Engineer: The target is methylated-DNA--protein-cysteine methyltransferase from Pyrococcus furiosus: MILEVRKFQVKNKAVYIGTLSEDKIFGIIFSIDEPEVIRHRIPTLINFLEKRLNKKLEIKEGNSGFSDVVFKTLIGKISNEEAAEFIEVSYLTKFERKLYIYLVENVKRGEVITYGELAKILNTSSRAVGAAVKRNPYPIIVPCHRVIGRKNPYLYTPKPEYKKFLLEVEGWTS

The starting nanobody, numbered sequentially, is: EVQLVESGGGVVQPGGSLRLSCAASGFNFGVSLMYWYRQAAGIERELIARIMPNGATSYVDSVKGRFTISRDNSENTMYLQMNSLRAEDTGLYYCAKIAGFTEGGRELIWGQGTLVTVSS

Backbone model:
Amino acid sequence: MILEVRKFQVKNKAVYIGTLSEDKIFGIIFSIDEPEVIRHRIPTLINFLEKRLNKKLEIKEGNSGFSDVVFKTLIGKISNEEAAEFIEVSYLTKFERKLYIYLVENVKRGEVITYGELAKILNTSSRAVGAAVKRNPYPIIVPCHRVIGRKNPYLYTPKPEYKKFLLEVEGWTS
Amino acid sequence: EVQLVESGGGVVQPGGSLRLSCAASGFNFGVSLMYWYRQAAGIERELIARIMPNGATSYVDSVKGRFTISRDNSENTMYLQMNSLRAEDTGLYYCAKIAGFTEGGRELIWGQGTLVTVSS
């Protein structure tokens, strides 16, 4: 697998975007903090992928060009539907595919949906939606940041400042 | 609607060359990931080459160094330059794009194919 990490400027903030890929993107990580934050989070993403693929991964640093796809999605130059062509989905559960497809196709840039609304649509619980949103390996491309709590927009969000950043870039404020 | 139309197939001797074209319409070609597949008789279609919007390419080992995929985003057209053709390259050549993903996985949209015959 190729690990590509690149720095981008979004408005007045540096954003670091990392991708793990072969012919498609297997996982995305980003940071609005120091670049060392990506380095510390990459092993967690690798472990997640190794478990899903049931094999050890050999990682090489390189240039894939996939970080540009993620960046263009972030700034709205390509749609989530167009960007979804680039992600590897073979290791996702059927439920994850259903949830992520719905978000990519139906919750547009600048819009949001609640966990409860999404749970009703998918005939599942809000907690199941929250768990799948939390484990999303394709942040930005699959727009799980657009799923909010009705009273607390950052419900089930480990890093609320990252979700806030993504929503603000898209022109949404609570 | 998405349409993919392949052309440029024909009969060629071993060691010869062909250039295939794929005319695309009905989608934003300039931001899409595009593929060439081929199918020998009685075998499943196999991926042979992929090209990203920015021109980055990937090939299967059997065609590396012999085949070159390219694109012209202004003409909504993808190409496959095939050099040093061999008898095992005989088959139907398809261009393809990913339509989206479903609960069951990924779907592909295919052209009709163009026949390449490498005669000994």
């Amino acid at each position: 697998m190729i690990l590509e990490v690149r720095k981008f400027q979004v408005k007045n903030k540096a954003v670091y975007i990392g991708t793990l890929s072969e012919d498609k993107i297997f996982g995305i990580i980003f940071s609005i903090d120091e670049p060392e934050v990506i380095r510390h989070r990459i092993p967690t993403l690798i472990n997640f992928l190794e478990k899903r693929l049931n094999k050890k991964l050999e990682i090489k640093e390189g240039n894939s060009g996939f970080s540009d796809v993620v960046f263009k999605t972030l700034i709205g130059k390509i749609s989530n539907e167009e960007a979804a062509e680039f992600i590897e989905v073979s290791y996702l559960t059927k439920f994850e595919r259903k949830l992520y497809i719905y978000l990519v196709e139906n919750v547009k840039r600048g819009e949001v949906i609640t966990y409860g609304e999404l749970a009703k649509i998918l005939n599942t619980s809000s907690r199941a939606v929250g768990a799948a949103v939390k484990r999303n390996p394709y942040p930005i491309i699959v727009p799980c940041h657009r799923v909010i709590g009705r009273k607390n927009p950052y419900l089930y969000t480990p890093k609320p400042e990252y979700k806030k950043f993504l929503l603000e870039v898209e022109g949404w404020t609570s | 609607e998405v349409q993919l139309v392949e052309s440029g197939g024909g009969v060629v001797q071993p060691g010869g060359s062909l250039r295939l074209s794929c005319a695309a319409s009905g989608f934003n070609f300039g931001v899409s990931l595009m593929y060439w597949y081929r199918q020998a008789a009685g075998i499943e279609r196999e991926l042979i080459a992929r090209i990203m919007p920015n021109g980055a390419t990937s090939y299967v080992d059997s065609v590396k160094g012999r085949f070159t995929i390219s694109r012209d985003n202004s003409e909504n057209t993808m190409y496959l330059q095939m050099n040093s053709l061999r008898a095992e390259d005989t088959g139907l050549y398809y261009c393809a794009k990913i339509a989206g993903f479903t609960e069951g996985g990924r779907e592909l949209i295919w052209g009709q194919g163009t026949l390449v015959t490498v005669s000994s």

Analyst: All structures and binding outcomes here are computed predictions, not assay measurements.

Engineer: The first design pairs T102W with R106N in CDR3. T102 grazes target R97 and I101, while R106 lies against target E85 and hydrogen-bonds to the backbone of A84 and I87. What happens?

Analyst: It ranks worse than the start, with no reliable pose. Neither swap can be blamed alone.

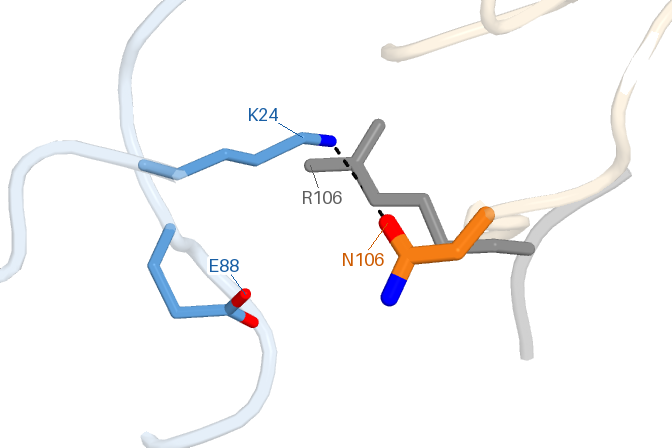
R106N near target K24 and E88, with the old binder overlaid (old side chain gray, new orange, target blue). In every panel, a dashed line is a polar contact in that particular model; the discussion ignores those that don't recur across predictions.

Engineer: Back on the start, what about E103V? The glutamate rests against target K94 and K98 and makes a backbone hydrogen bond with R97.

Analyst: The modelled interaction gets weaker, and the pose is uncertain. This basic patch probably prefers an acid to a hydrophobic branch.

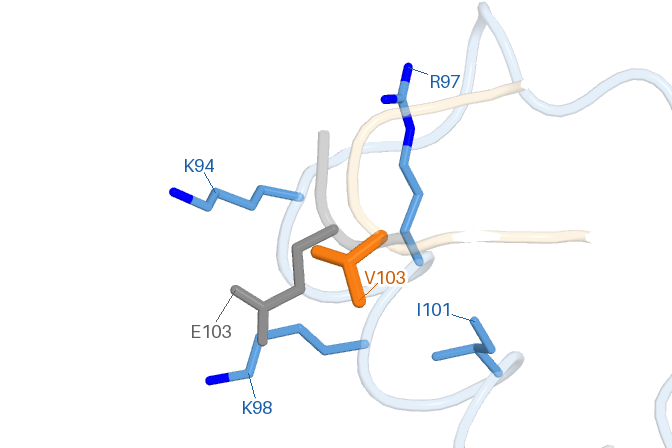
E103V beside target K94, R97, K98 and I101.

Engineer: And E103Q, at that same patch?

Analyst: It also ranks worse, without a dependable pose. Glutamine keeps roughly the shape, which suggests the charge matters.

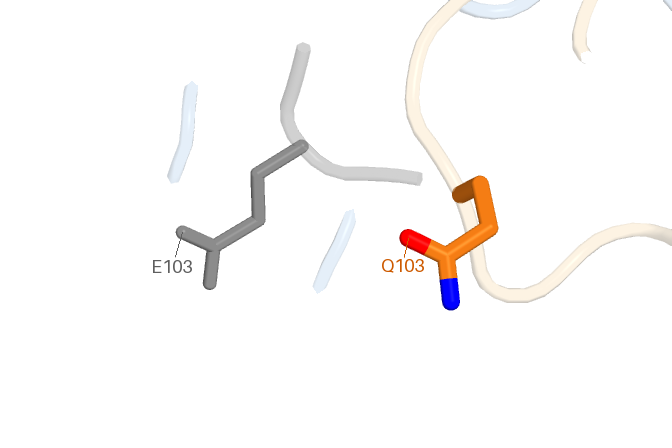
E103Q with the old binder overlaid and no target residue close enough to draw.

Engineer: Next come N28R and R50H. N28 in CDR1 hydrogen-bonds to target E82; R50 in CDR2 touches target D23 and hydrogen-bonds to its backbone.

Analyst: This ranks better and becomes the best design so far. R28 forms a salt bridge with target E82 and a hydrogen bond to the K77 backbone. H50 touches D23 without the bond, and binder E103 loses target K94. The new charge pair may explain the gain, though neither swap is isolated.

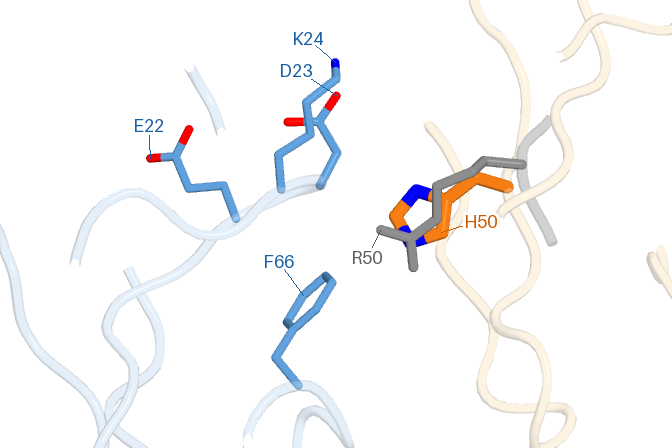
R50H beside target E22, D23, K24 and F66.

Engineer: Building on that, how do P53F and I98K fare? P53 sits against target F86, and I98 against target E85.

Analyst: They rank far worse, and no pose is trustworthy. Phenylalanine could crowd F86, or lysine could disturb the packing at E85.

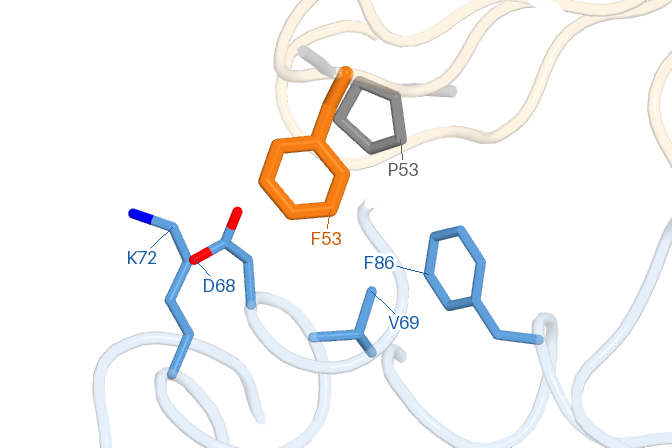
P53F among target D68, V69, K72 and F86.

Engineer: What about L33V with G105E? L33 meets target F86, while G105 skims target V89 and R97.

Analyst: The modelled interaction gets much weaker, with no settled pose. Valine may fall short of F86, or CDR3 may need its glycine.

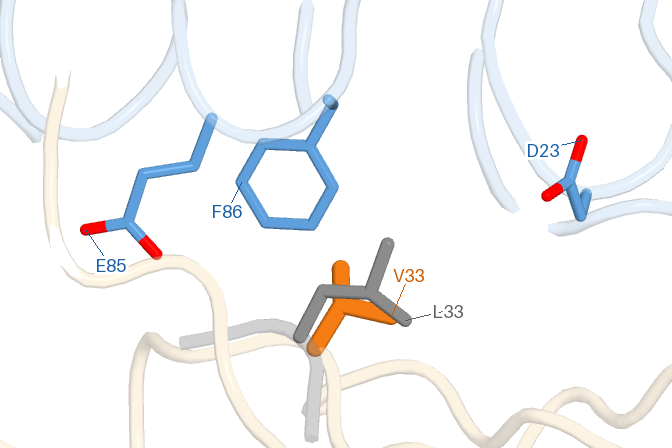
L33V near target D23, E85 and F86.

Engineer: Now M52L and R106S. M52 contacts target F66 and F86; R106 has its bonds to the target backbone and touches E85 and V89.

Analyst: The pair ranks better and is carried forward. L52 lies against target G65 and F66, and binder H50 also reaches F66. S106 only brushes target K24, I87 and V89, so the arginine's bonds appear dispensable here. The fit around F66 may improve, but the credit can't be divided.

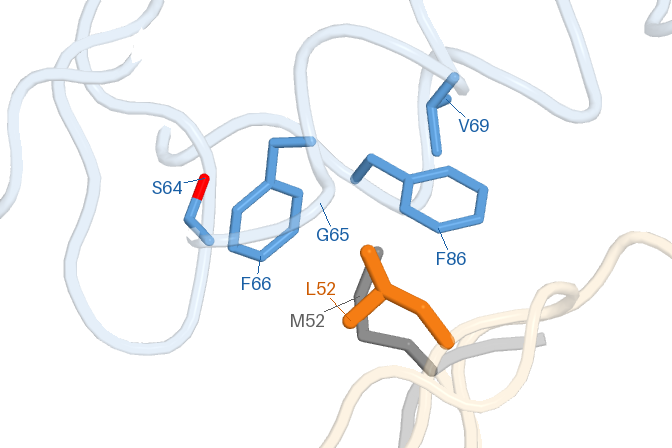
M52L among target G65, F66, V69 and F86.

Engineer: Suppose L52F replaces that leucine at target G65 and F66, and E103D shortens the acid at target R97 and K98?

Analyst: That ranks far worse, and the binder's placement is unreliable. The ring may be too bulky, or aspartate too short.

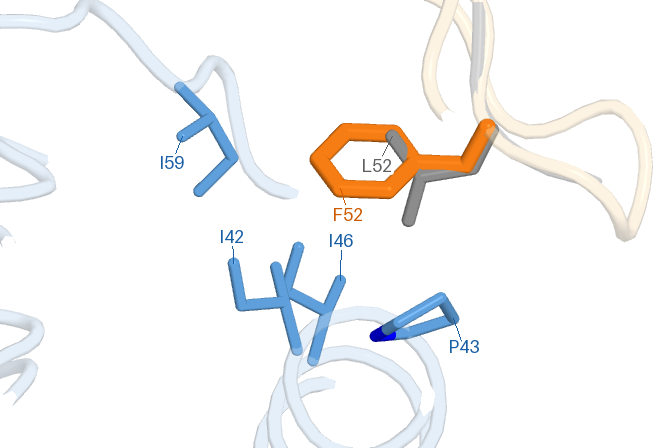
L52F near target I42, P43, I46 and I59, with the old binder overlaid.

Engineer: How about A56I in CDR2, where alanine just reaches target S64 and G65?

Analyst: It ranks worse. Isoleucine settles against S64, but binder H50 loses target F66, so the extra bulk may shift neighbouring packing.

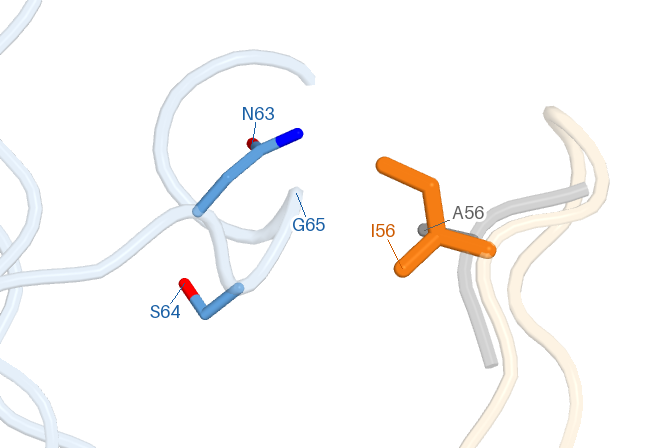
A56I beside target N63, S64 and G65.

Engineer: And G105D alone, at the glycine skimming target V89 and R97?

Analyst: The modelled interaction weakens sharply, leaving no clear pose. Both designs with an acid here suffer despite the nearby arginine, so the loop probably needs glycine's size or flexibility.

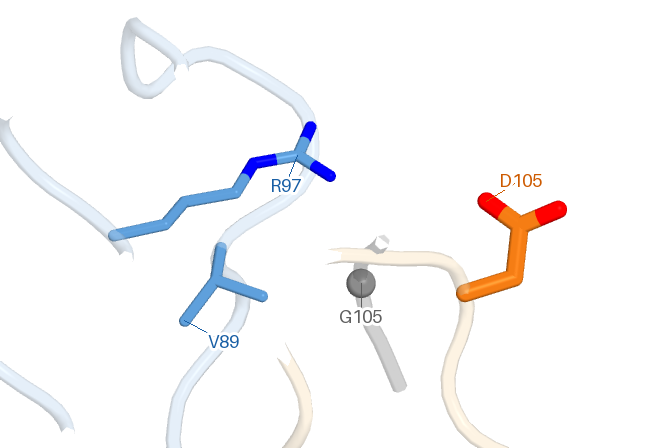
G105D beside target V89 and R97.

Engineer: What does N54E do in CDR2? The asparagine lightly touches target G65 and D68.

Analyst: The modelled interaction gets stronger, making this the best design so far. E54 lies against target K72 in a salt bridge, the likely source of the gain. Binder Y35 adds a hydrogen bond to the target's D23 backbone, while binder G104 loses its backbone bond with target R97.

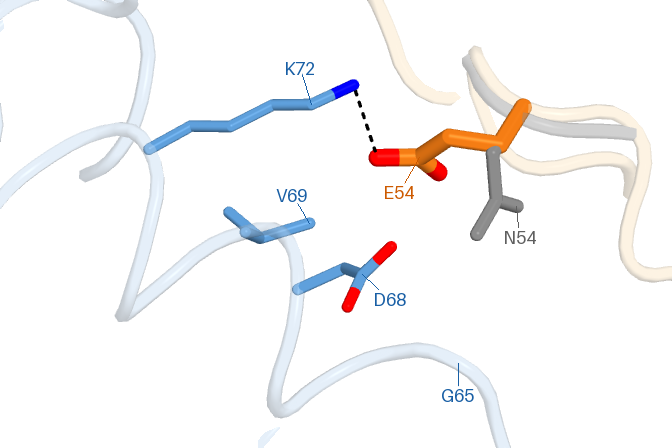
N54E among target G65, D68, V69 and K72.

Engineer: With E54 in place, what does A56I do? The alanine still grazes target S64 and G65.

Analyst: The ranking is about level, so alanine stays. Isoleucine again meets S64, but packing is lost between binder V31 and target E82, and between binder E54 and target K72. These changes may cancel out.

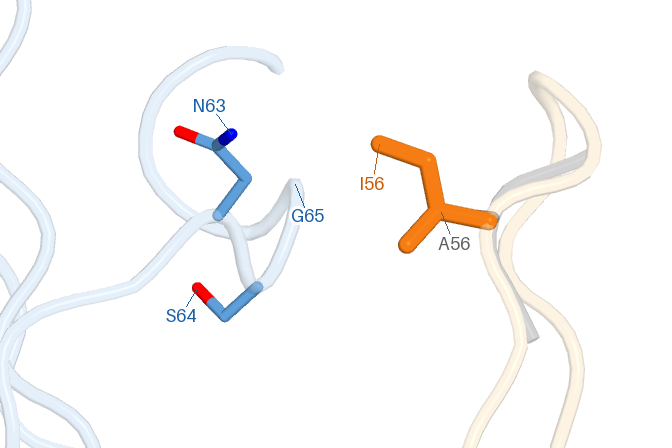
A56I near target N63, S64 and G65.

Engineer: Next is L33W, enlarging the CDR1 leucine that meets target F86.

Analyst: It ranks far worse, with no credible pose. Tryptophan probably overfills the space.

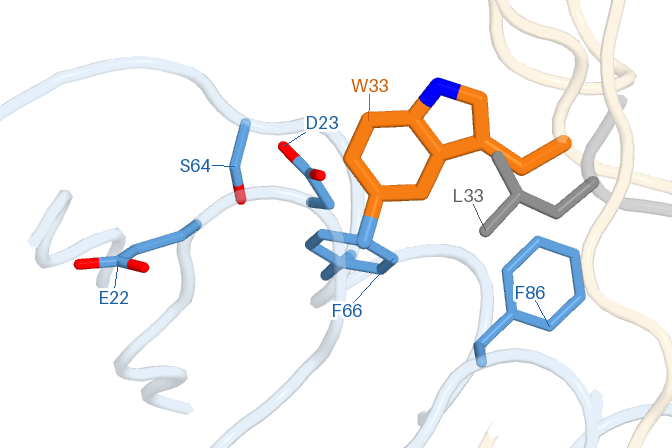
L33W among target D23, S64, F66 and F86.

Engineer: And F101W? This CDR3 ring nestles among target A84, I87, V89, R97, Y100 and I101.

Analyst: The modelled interaction becomes much weaker. Tryptophan keeps those contacts except R97 and hydrogen-bonds to the A84 backbone. Binder E103 trades target K98 for a salt bridge with K94, while binder Y35 loses its bond to target D23 and binder L47 its packing there. The larger ring may shift the whole binder.

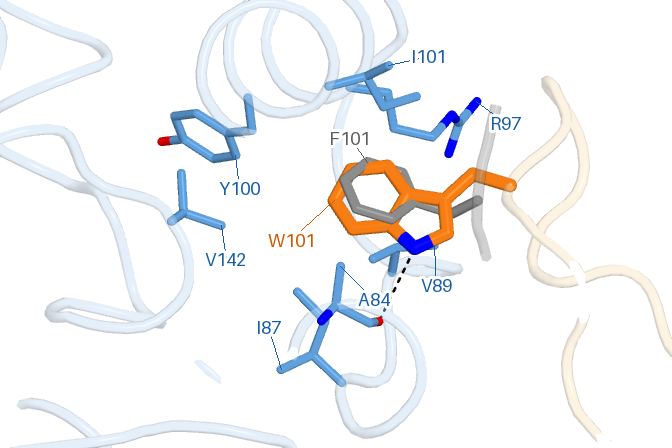
F101W among target A84, I87, V89, R97, Y100 and I101.

Engineer: What about H50R with G104E? H50 touches target D23 and F66, and G104 grazes target R97.

Analyst: The ranking hardly moves, and neither is kept. R50 forms a salt bridge with D23, E104 forms one with target K94, and binder L52 reaches target F86. Losses may offset these: binder R28's packing against target E82, and binder Y35's bond and L47's contact at D23.

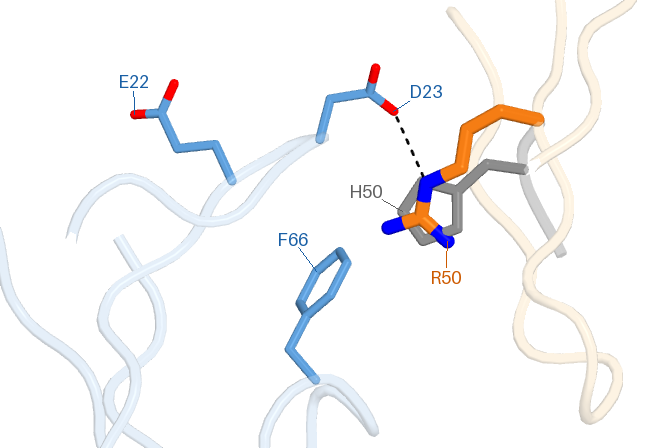
H50R beside target E22, D23 and F66.

Engineer: Then L52W with G104Q, changing the leucine at target G65 and F66 and the glycine near target R97?

Analyst: This design ranks far worse and has no convincing pose. Both designs with an aromatic at binder position 52 fare badly, hinting at crowding, though each includes another swap.

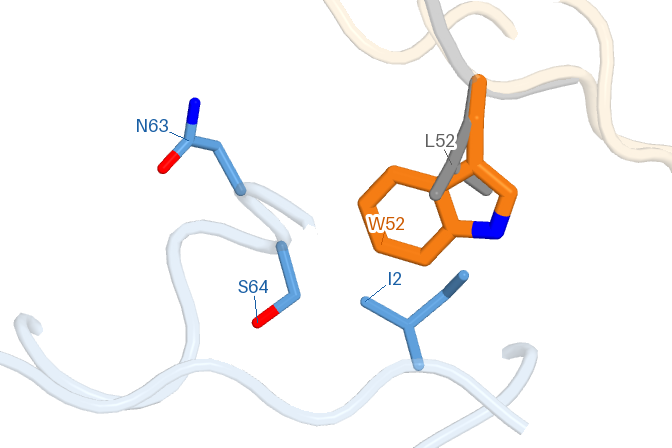
L52W near target I2, N63 and S64, with the old binder overlaid.

Engineer: How does L108Y fare? That CDR3 leucine has no lasting contact with the target.

Analyst: It ranks better and is carried forward. Tyrosine hydrogen-bonds to target K24, so its reach and polar tip probably put an idle position to use.

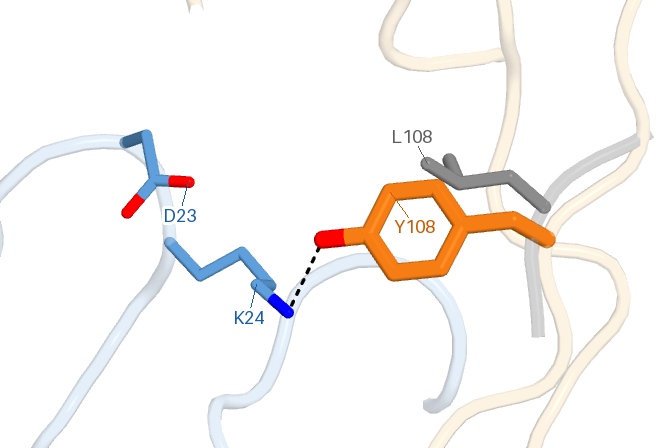
L108Y beside target D23 and K24.

Engineer: What about G104Q alone, where glycine still grazes target R97?

Analyst: The modelled interaction is essentially unchanged, so glycine stays. Glutamine only brushes target K94 and R97, and binder F101 loses target I87. This tolerance points to L52W as the likelier problem in the earlier pair.

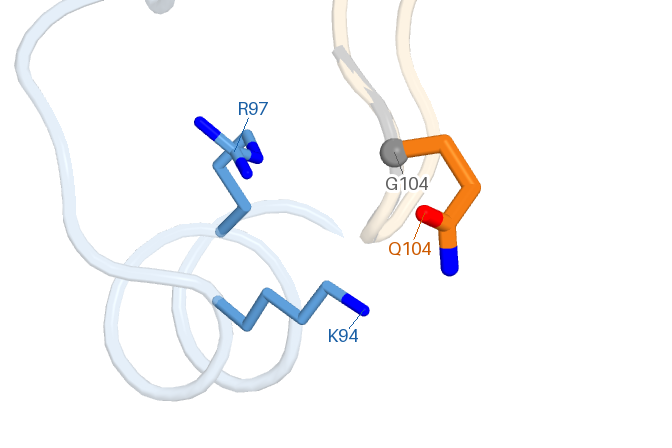
G104Q beside target K94 and R97.

Engineer: And Y35D with Y108N? Y35 rests against target D23 and hydrogen-bonds to its backbone, while Y108 bonds to target K24.

Analyst: Together they rank far worse, with the pose unresolved. Both replacements may be too short, and aspartate could repel D23.

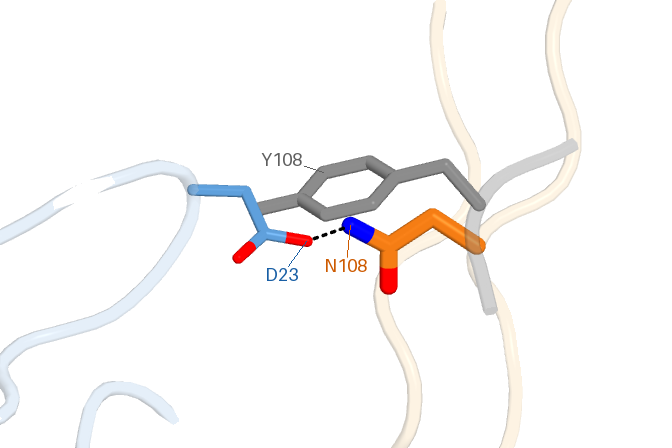
Y108N near target D23, with the old binder overlaid.

Engineer: Which design is best overall?

Analyst: The one carrying N28R, R50H, M52L, N54E, R106S and L108Y. It ranks far better than the start, with a confidently predicted interface: EVQLVESGGGVVQPGGSLRLSCAASGFRFGVSLMYWYRQAAGIERELIAHILPEGATSYVDSVKGRFTISRDNSENTMYLQMNSLRAEDTGLYYCAKIAGFTEGGSEYIWGQGTLVTVSS

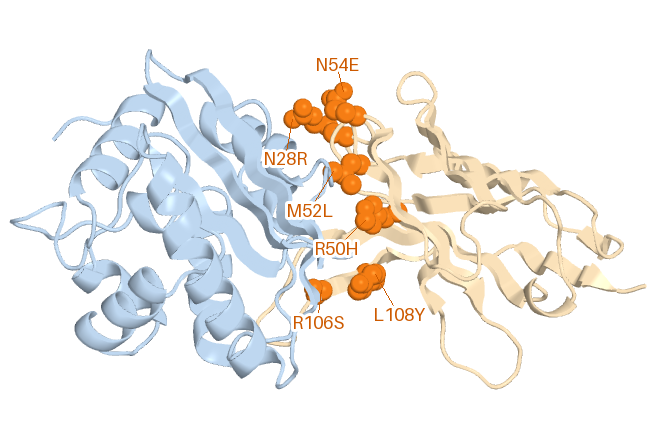
The final complex, with the target pale blue, the binder pale orange and the changed side chains as orange spheres.

Engineer: So what does this target want from a binder?

Analyst: The predictions favor closely fitted hydrophobic side chains: binder F101 in the pocket around target V89 and Y100, and binder L33, L52 and P53 over target F66 and F86. Around them, they favor complementary charges, with binder R28, E54 and K97 meeting target E82, K72 and E85 respectively, and binder E103 beside target R97 and K98. At the target's D23 and K24, they favor polar rings, as in binder Y35, H50 and Y108.

They disfavor tryptophan at binder positions 33 and 101, losing the charge at 103, and an acid in place of G105. Aromatics at 52 also look unfavorable, though only paired swaps support that. An added contact does not ensure a stronger modelled interaction, especially when others are lost elsewhere.